# Mutating a nanobody against a bacterial VOC domain-containing protein

The site considered here, on a bacterial VOC domain-containing protein, mixes charged side chains and exposed loop backbone with a small nonpolar patch. A binder has to cover that patch while compensating the polar groups around it for the water they lose.

Target sequence: MRNDIGLTHVALAAKNIDSSIDFYRRYANMHIMHERIDKEIDKRVVWLSDKTRPFVLVLVQSQNPTPILGPFAHLGVGCKDKAEVDQLCMQAKQEGILAKDATDSGYPVGYWAFIHDPDGHVLEVSYGQEIGLTVQNTEI

Starting nanobody (VHH): EVQLVESGGGVVQPGGSLRLSCVASRITLSDSVVAWYRQTPGNQRDWLATIFISGLLNYADSVKGRFTVSRDNAKNTVYLQMNSLRPEDTALYYCRDLNNGYWGQGTLVTVSS

Folding the sequences together gives this model.
């Protein structure tokens, strides 16, 4: 299916793109879809996706990766259950990158935590927000 | 071969201060997420503080307000400034390069009266 209409990406500045690729693979199940040295900005650009939808996280190399997302400007990814949220939190705690430990706020906020990527951008990992059903069922 | 070397440990009285250094070879610390840990015998290493690539800082509650991380890019060094030291801060202190998983050898801090 080829459909680039709508929300297709978010771009983040990253100083060490290889570190960021490793983080999003481990914490968000994202993999490289495209990479290049962009002709106009002469910087490495990488597209990451979990292949769940036609959406990519774009990483653009920057010597000074600002602004940093978070905590009230962040990306979020859904997990299959609370146990997966807990597993990612244990891993993030061991690595010293846990920003906010798992909290059960109930629907529609769900069971969620915040984790810092290598530049400090906030990633939310969560379960129980029911975003897919909400979008499907909401009329506009 | 990547090496991280901690230094600056020693014996200090309660309420005292120490500054630990983490110096790296063959990696640039300003391109890495660097964290400080400490370990007492028979226990896991406890996370204390992290400096992210952007310079963002994150601290464990147990040291917030007393410990400060900084980075000197010209010296390829990350520091841990420890103030208001308590006997429970006695431990072996490590730095870690989180991007590649490298650990230093540790530097011993002893806080005793």
């Amino acid at each position: 299916m080829r459909n680039d209409i709508g929300l297709t990406h978010v771009a983040l500045a990253a100083k060490n793109i290889d570190s960021s690729i490793d983080f999003y693979r481990r914490y968000a199940n994202m993999h490289i879809m495209h990479e290049r040295i962009d002709k106009e900005i002469d910087k490495r650009v990488v597209w990451l996706s979990d292949k769940t939808r036609p959406f990519v996280l774009v990483l653009v190399q920057s010597q000074n990766p600002t602004p940093i997302l978070g905590p009230f400007a962040h990306l979020g990814v859904g997990c299959k259950d609370k146990a997966e949220v807990d597993q990612l939190c244990m891993q993030a705690k061991q690595e010293g990158i846990l920003a906010k430990d798992a909290t059960d706020s109930g629907y529609p906020v769900g069971y969620w935590a915040f984790i810092h990527d290598p530049d400090g951008h906030v990633l939310e990992v969560s379960y129980g927000q029911e975003i897919g059903l909400t979008v499907q069922n909401t009329e506009i | 071969e990547v090496q991280l070397v901690e230094s600056g440990g020693g014996v200090v009285q309660p309420g005292g201060s120490l500054r630990l250094s983490c110096v790296a070879s063959r990696i640039t610390l300003s391109d890495s997420v660097v964290a400080w840990y400490r370990q007492t015998p028979g226990n896991q290493r406890d996370w204390l503080a992290t400096i992210f690539i952007s310079g963002l800082l994150n601290y464990a509650d147990s040291v917030k307000g007393r410990f400060t991380v900084s980075r000197d890019n010209a010296k390829n060094t990350v520091y841990l400034q420890m103030n208001s030291l308590r006997p429970e801060d006695t431990a072996l202190y490590y730095c870690r390069d989180l991007n590649n998983g490298y650990w230093g050898q540790g530097t011993l801090v002893t806080v005793s009266s």

All structures are modelled, and every verdict on binding is a prediction drawn from them, not a measurement. Numbering is sequential along each chain and follows no antibody scheme.

At the start, the binder's CDR1 meets target Lys15 and Asn16, CDR2 lies against target His116 to Gly120, and CDR3 reaches target Ser19 and Glu95. Each trial mutates the template, meaning the best design so far.

## Ser30 to Glu and Asn99 to Pro

As far as binding the target goes, Ser30 to Glu with Asn99 to Pro is predicted to be beneficial. In CDR1, hydrogen bonding to target Lys15 gives way to a salt bridge and packing. In CDR3, proline gives up asparagine's hydrogen bond to target Ser19 and rests against target Arg26. Either change could account for the gain, and both enter the template.

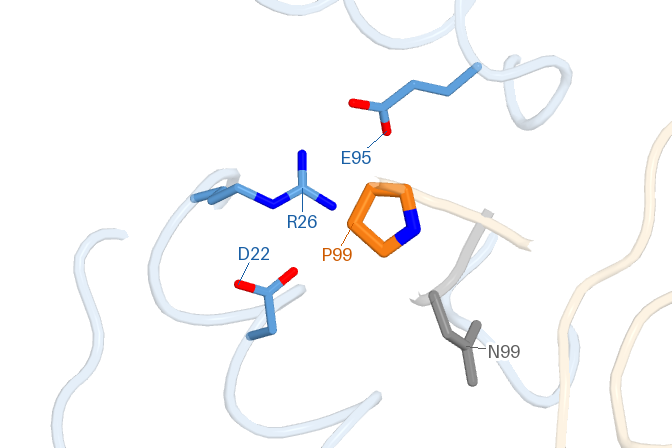
Asn99 to Pro near target Asp22, Arg26 and Glu95 (blue), with the old side chain (gray) overlaid on the pose of the new one (orange). Each close-up shows one of several predicted models, with close polar atoms joined by dashes; a bond that most other predictions lack is treated as absent in the text.

## Thr50 to Asp and Leu98 to Ile

Thr50 to Asp and Leu98 to Ile likely make a far poorer binder than the template. Binder Thr50, in CDR2, hydrogen-bonds to the backbone of target Gly96, and binder Leu98, in CDR3, lies against target Glu95. The variant cannot be placed reliably, perhaps because aspartate brings a negative charge and cannot donate a hydrogen bond.

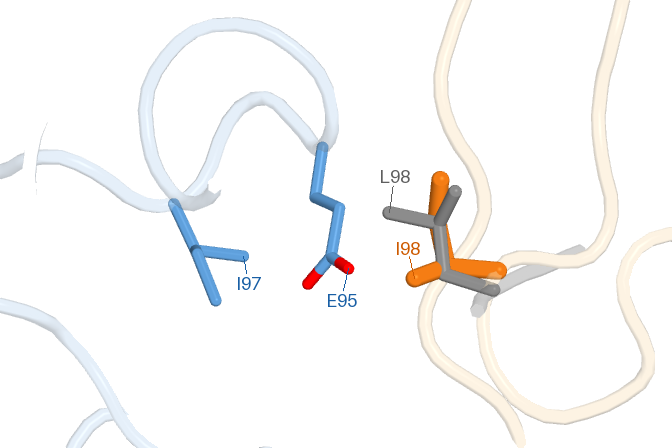
Binder Leu98 to Ile, overlaid on the template's pose, near target Glu95 and Ile97.

## Ser54 to Arg and Leu56 to Ile

The expected effect on affinity of Ser54 to Arg with Leu56 to Ile is strongly detrimental. In the template's CDR2, Ser54 fits against target Ile68 and Asp119, bonding to the latter's backbone, while Leu56 grazes target His116 and Gly120. No dependable complex emerges, and arginine may be too large for the serine's niche.

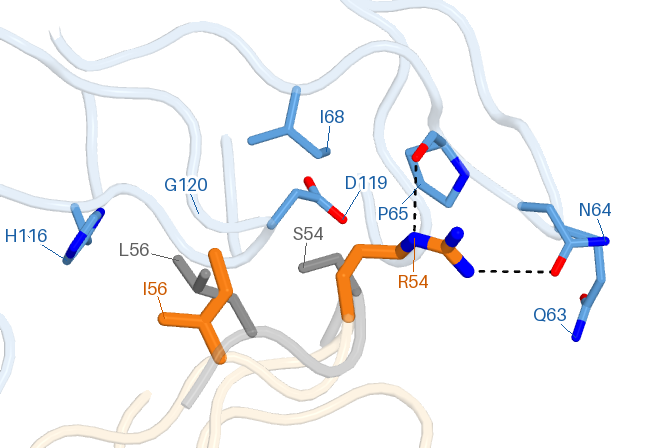
Ser54 to Arg and Leu56 to Ile near target Ile68, His116, Asp119 and Gly120.

## Glu30 to Arg and Pro99 to Asn

For target binding, Glu30 to Arg with Pro99 to Asn is predicted to be very harmful. The pair removes the salt-bridge partner of target Lys15 and the ring that meets target Arg26. Repulsion between the new arginine and Lys15 is plausible, though the variant's pose is uncertain.

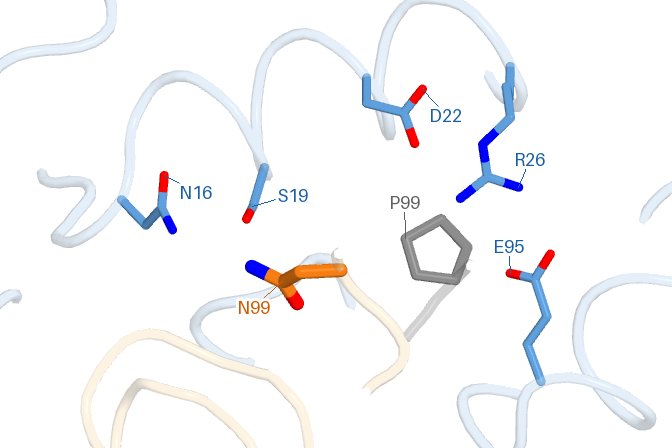
Pro99 to Asn, overlaid on the template's pose, near target Ser19, Asp22 and Arg26.

## Asp31 to Gly and Thr50 to Val

With Asp31 to Gly and Thr50 to Val, the nanobody likely binds far less well than the template. Binder Asp31 normally forms a salt bridge with target Lys15 and a backbone hydrogen bond to target Asn16. Glycine lacks the charge, while valine keeps threonine's shape but lacks a hydroxyl for target Gly96. Either loss might explain why no reliable pose is found.

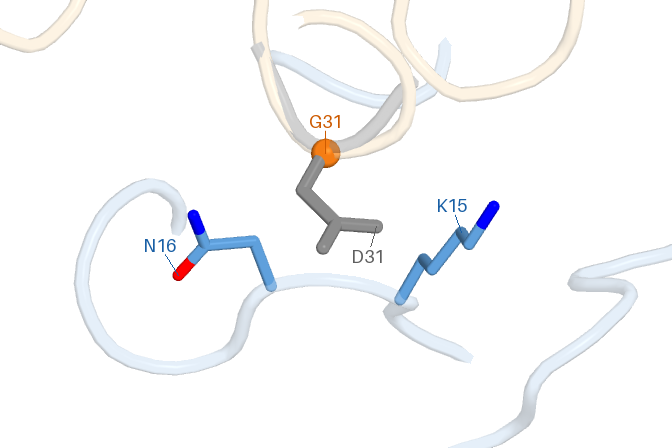
Asp31 to Gly, overlaid on the template's pose, beside target Lys15 and Asn16.

## Thr50 to Ser and Leu98 to Lys

No effect on affinity is expected from Thr50 to Ser with Leu98 to Lys. Serine preserves the bond to the backbone of target Gly96, suggesting that a small hydroxyl side chain suffices. Lysine finds no steady partner, but binder Pro99 now touches target Glu95, which may offset the lost leucine contact. The template is unchanged.

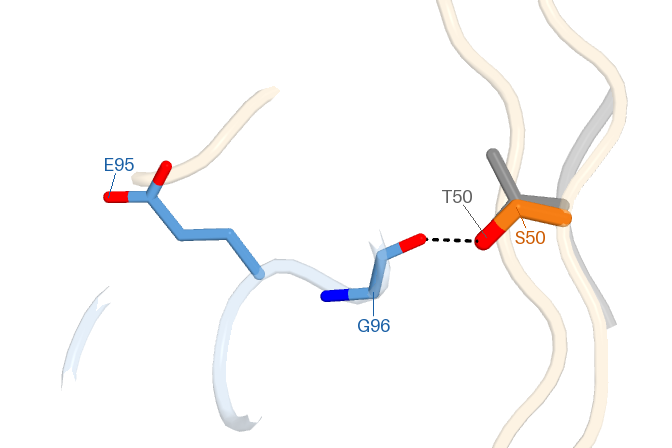
Thr50 to Ser beside target Glu95 and Gly96.

## Asp31 to Glu and Leu56 to Gly

As far as predicted binding goes, Asp31 to Glu with Leu56 to Gly is strongly detrimental. Glutamate keeps the charge that pairs with target Lys15 but holds it farther out, and glycine removes a light contact with target His116 and Gly120. Without a trustworthy pose, altered salt-bridge geometry and a looser CDR2 both remain possible causes.

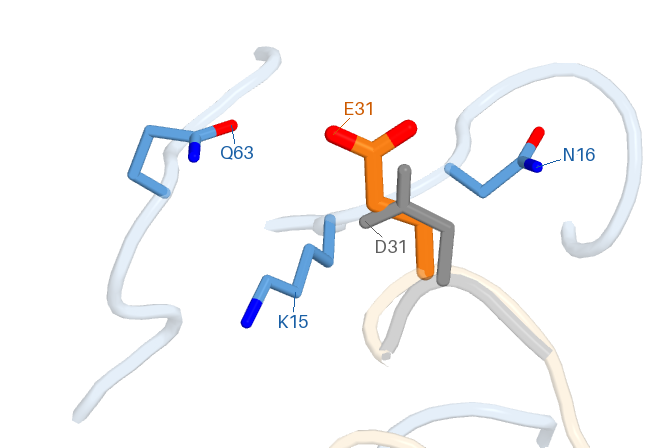
Asp31 to Glu near target Lys15, Asn16 and Gln63.

## Ile53 to Thr and Leu98 to His

Ile53 to Thr and Leu98 to His likely give a better binder than the template. In CDR2, threonine retains isoleucine's contact with target Lys15 and its main-chain bond to target Pro118, and trades packing against Pro118 for hydrogen bonds to that residue's backbone and to target Asp119. Histidine still lies against target Glu95 and now bonds to it and to target Arg26. Both seem to satisfy polar groups that hydrocarbon could only cover, and both are carried forward.

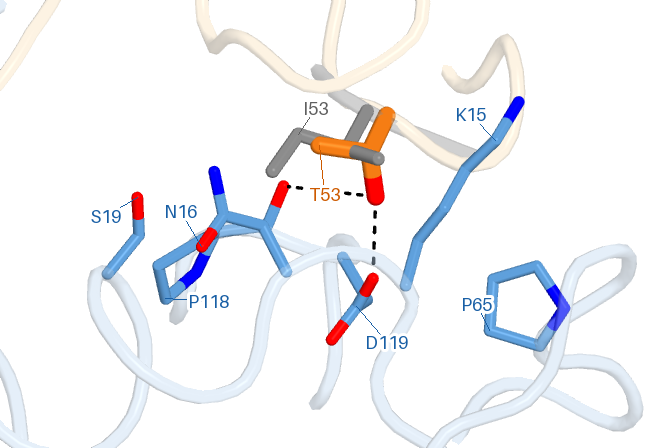
Ile53 to Thr among target Lys15, Pro118 and Asp119.

## Thr50 to Asn and Phe52 to Ser

The computed effect on affinity of Thr50 to Asn with Phe52 to Ser is a large loss. The binder's Phe52 ring spans target Ile97 and His116 to Gly120, a surface that serine could hardly cover. Asparagine may also disturb the bond to target Gly96, but the variant has no convincing pose to inspect.

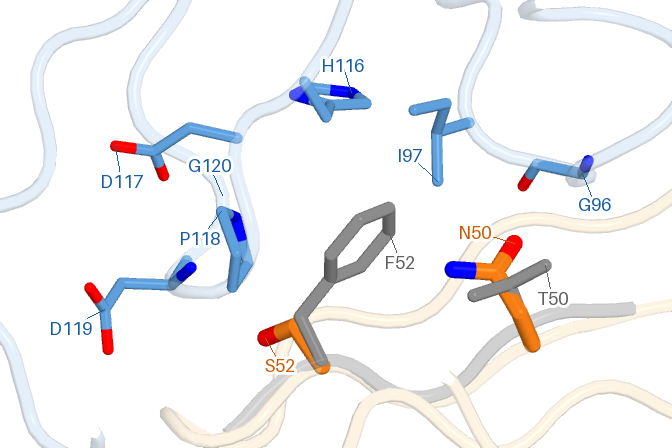
Phe52 to Ser and Thr50 to Asn, overlaid on the template's pose, near target Gly96, Ile97, His116 and Pro118.

## Asn58 to Gln and Pro99 to Ala

For binding the target, Asn58 to Gln with Pro99 to Ala is predicted to be detrimental. In CDR2, glutamine keeps the bond to the backbone of target Leu98 and also bonds to target His116. Alanine loses proline's contact, here with target Asp22, while binder His98 gains target Ile97. Losing proline's packing or rigidity may outweigh these additions.

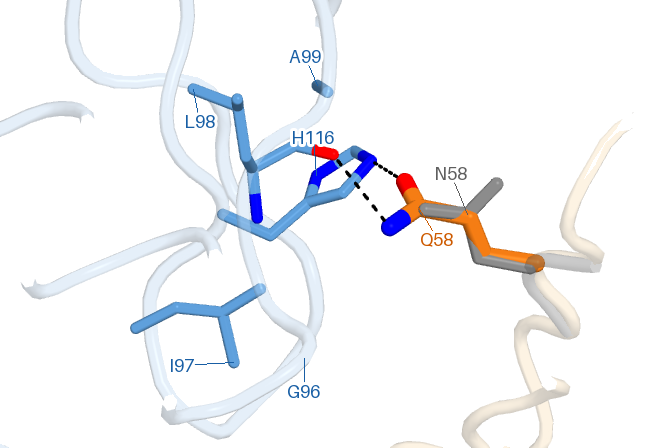
Asn58 to Gln near target Gly96, Leu98 and His116.

## Val33 to Glu and Arg96 to Ile

Val33 to Glu and Arg96 to Ile likely leave a much poorer binder than the template. Binder Val33, in CDR1, sits against target Pro118, whereas binder Arg96, in CDR3, only brushes target Gln94. Burying a carboxylate against proline could be costly, although the variant yields no reliable complex to support this.

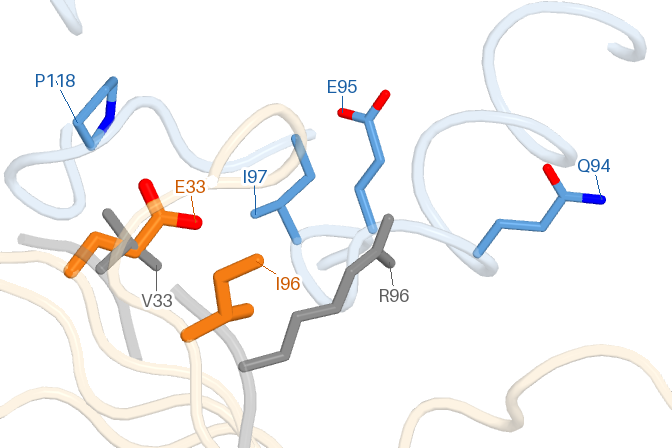
Val33 to Glu and Arg96 to Ile near target Gln94, Glu95, Ile97 and Pro118.

## Thr53 to Tyr and Asn58 to Ser

The expected effect on affinity of Thr53 to Tyr with Asn58 to Ser is severely detrimental. Tyrosine reaches farther, bonding to target Ser19, but forfeits threonine's side-chain bonds to target Pro118 and Asp119. Serine loses the bond to target Leu98. Binder Glu30 also loses its packing with target Lys15, and binder Asp31 its bond to target Asn16, so the bulky ring may displace CDR1.

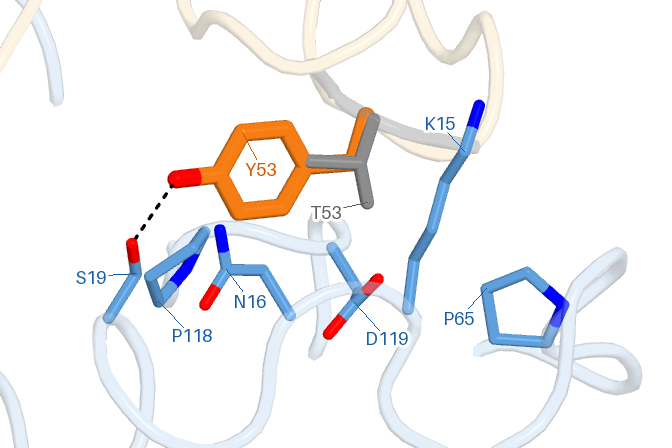
Thr53 to Tyr among target Lys15, Asn16, Ser19, Pro118 and Asp119.

## Glu30 to Ser and Asn58 to Thr

As far as modelled binding goes, Glu30 to Ser with Asn58 to Thr is beneficial. Serine keeps only a backbone hydrogen bond to target Lys15, and threonine exchanges the bond to target Leu98 for faint contact with target Gly96 and His116. Binder Ser54 regains packing against target Asp119, while binder Leu56 leaves His116. These contacts do not readily explain the gain. Both mutations join the template.

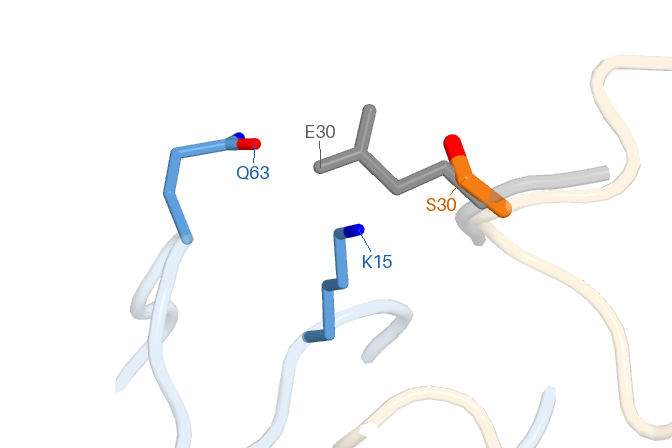
Glu30 to Ser beside target Lys15 and Gln63.

## Val33 to Ala and Pro99 to Asn

With Val33 to Ala and Pro99 to Asn, the binder is likely far weaker than the template. Alanine scarcely reaches target Pro118, and asparagine swaps contact with target Arg26 for a bond to target Ser19. Binder Thr53 loses its side-chain bond to Pro118 and binder Ser54 its packing with target Asp119, suggesting that CDR2 is less well seated.

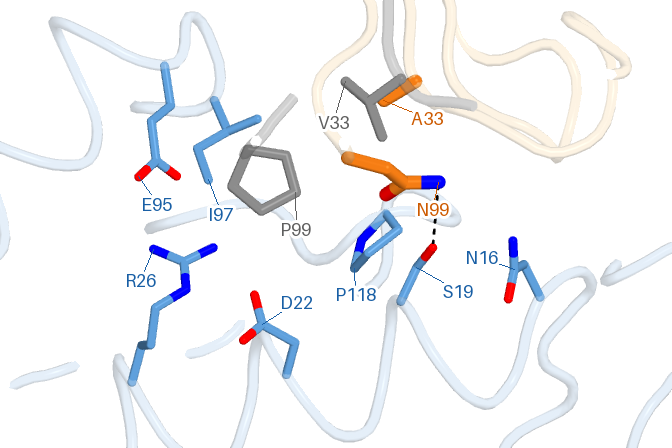
Pro99 to Asn and Val33 to Ala near target Ser19, Arg26 and Pro118.

## Phe52 to Leu and Thr53 to Pro

The predicted effect on affinity of Phe52 to Leu with Thr53 to Pro is strongly detrimental. No credible pose is obtained. Leucine probably covers less of the surface around target Ile97 and Pro118, and proline has neither a backbone NH nor a hydroxyl with which to bond to target Pro118 and Asp119.

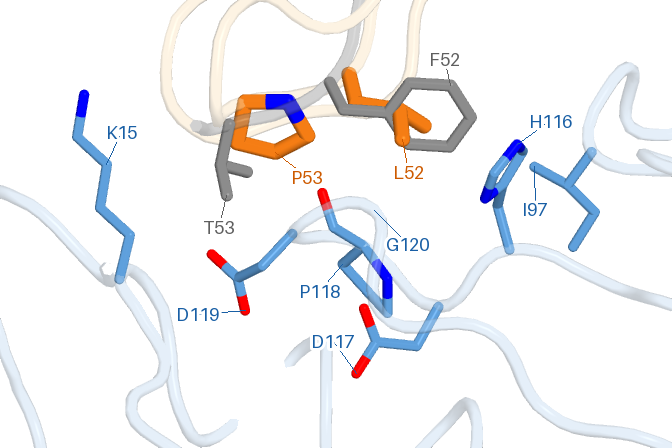
Phe52 to Leu and Thr53 to Pro near target Lys15, Ile97, Pro118 and Asp119.

## Thr53 to Ile and His98 to Leu

For target binding, Thr53 to Ile with His98 to Leu is computed to be detrimental. The restored side chains touch target Lys15, Pro118 and Glu95, but the side-chain hydrogen bonds to target Asp119 and the backbones of Pro118 and Glu95 disappear. This reversal supports the value of the polar pair without separating its members.

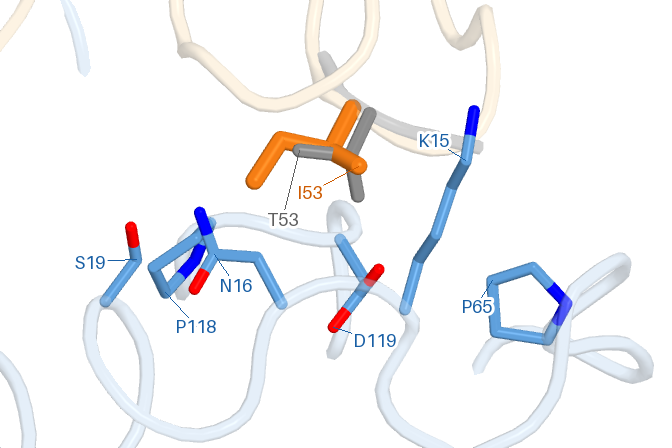
Thr53 to Ile among target Lys15, Pro118 and Asp119.

## Thr53 to Arg and Pro99 to Trp

Thr53 to Arg and Pro99 to Trp likely make a far poorer binder than the template. The variant cannot be positioned with confidence. Arginine would replace threonine's short hydrogen bonds with a long cation beside target Lys15, and tryptophan may crowd the helix where proline meets target Arg26.

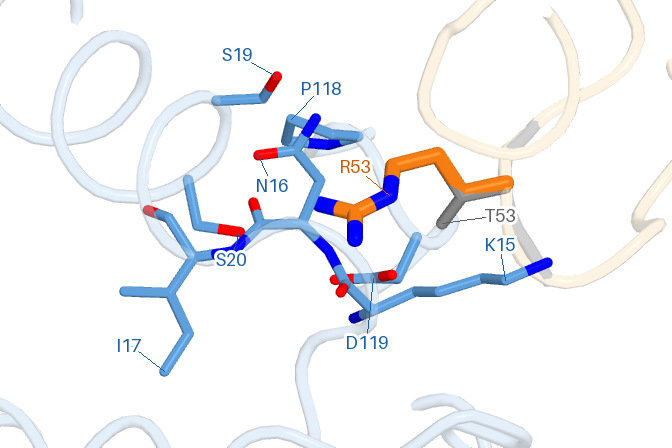
Thr53 to Arg, overlaid on the template's pose, near target Lys15, Ser19, Pro118 and Asp119.

## The final design and what the target favors

The best design carries Ile53 to Thr, Asn58 to Thr, Leu98 to His and Asn99 to Pro, with position 30 back at serine. Its interface is modelled with confidence, and it is predicted to bind far better than the starting nanobody.

Final sequence: EVQLVESGGGVVQPGGSLRLSCVASRITLSDSVVAWYRQTPGNQRDWLATIFTSGLLTYADSVKGRFTVSRDNAKNTVYLQMNSLRPEDTALYYCRDHPNGYWGQGTLVTVSS

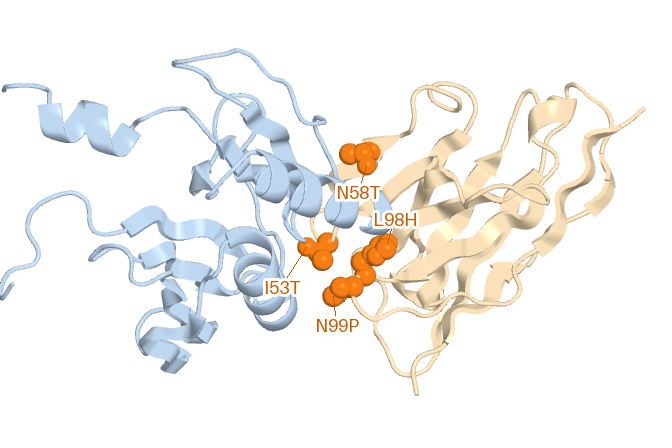
The final complex, with the target pale blue, the binder pale orange and side chains that differ from the start as orange spheres.

Because the mutations come in pairs, preferences at single positions are inferences. The predictions favor a binder centered on the target's Pro118 loop, with aromatic Phe52 and nonpolar Val33 covering it and small hydroxyl residues, Thr53 and Ser54, bonding to its backbone. On one flank, binder Asp31 pairs with target Lys15, and an extra acid at position 30 appears unnecessary.

On the other flank, a threonine or serine at binder position 50 bonds to target Gly96, supported by framework Tyr37 and Trp47, which remain untested. The binder's His98 offers target Glu95 both packing and hydrogen bonding, and its compact Pro99 meets target Arg26. Binder position 58 seems not to need a hydrogen bond.

The predictions disfavor designs that shrink binder positions 33 or 52, alter Asp31, drop the hydroxyl at 50, or place bulky or positive side chains at 30, 53 or 54. Overall, they favor short polar side chains fitted closely around a preserved nonpolar center.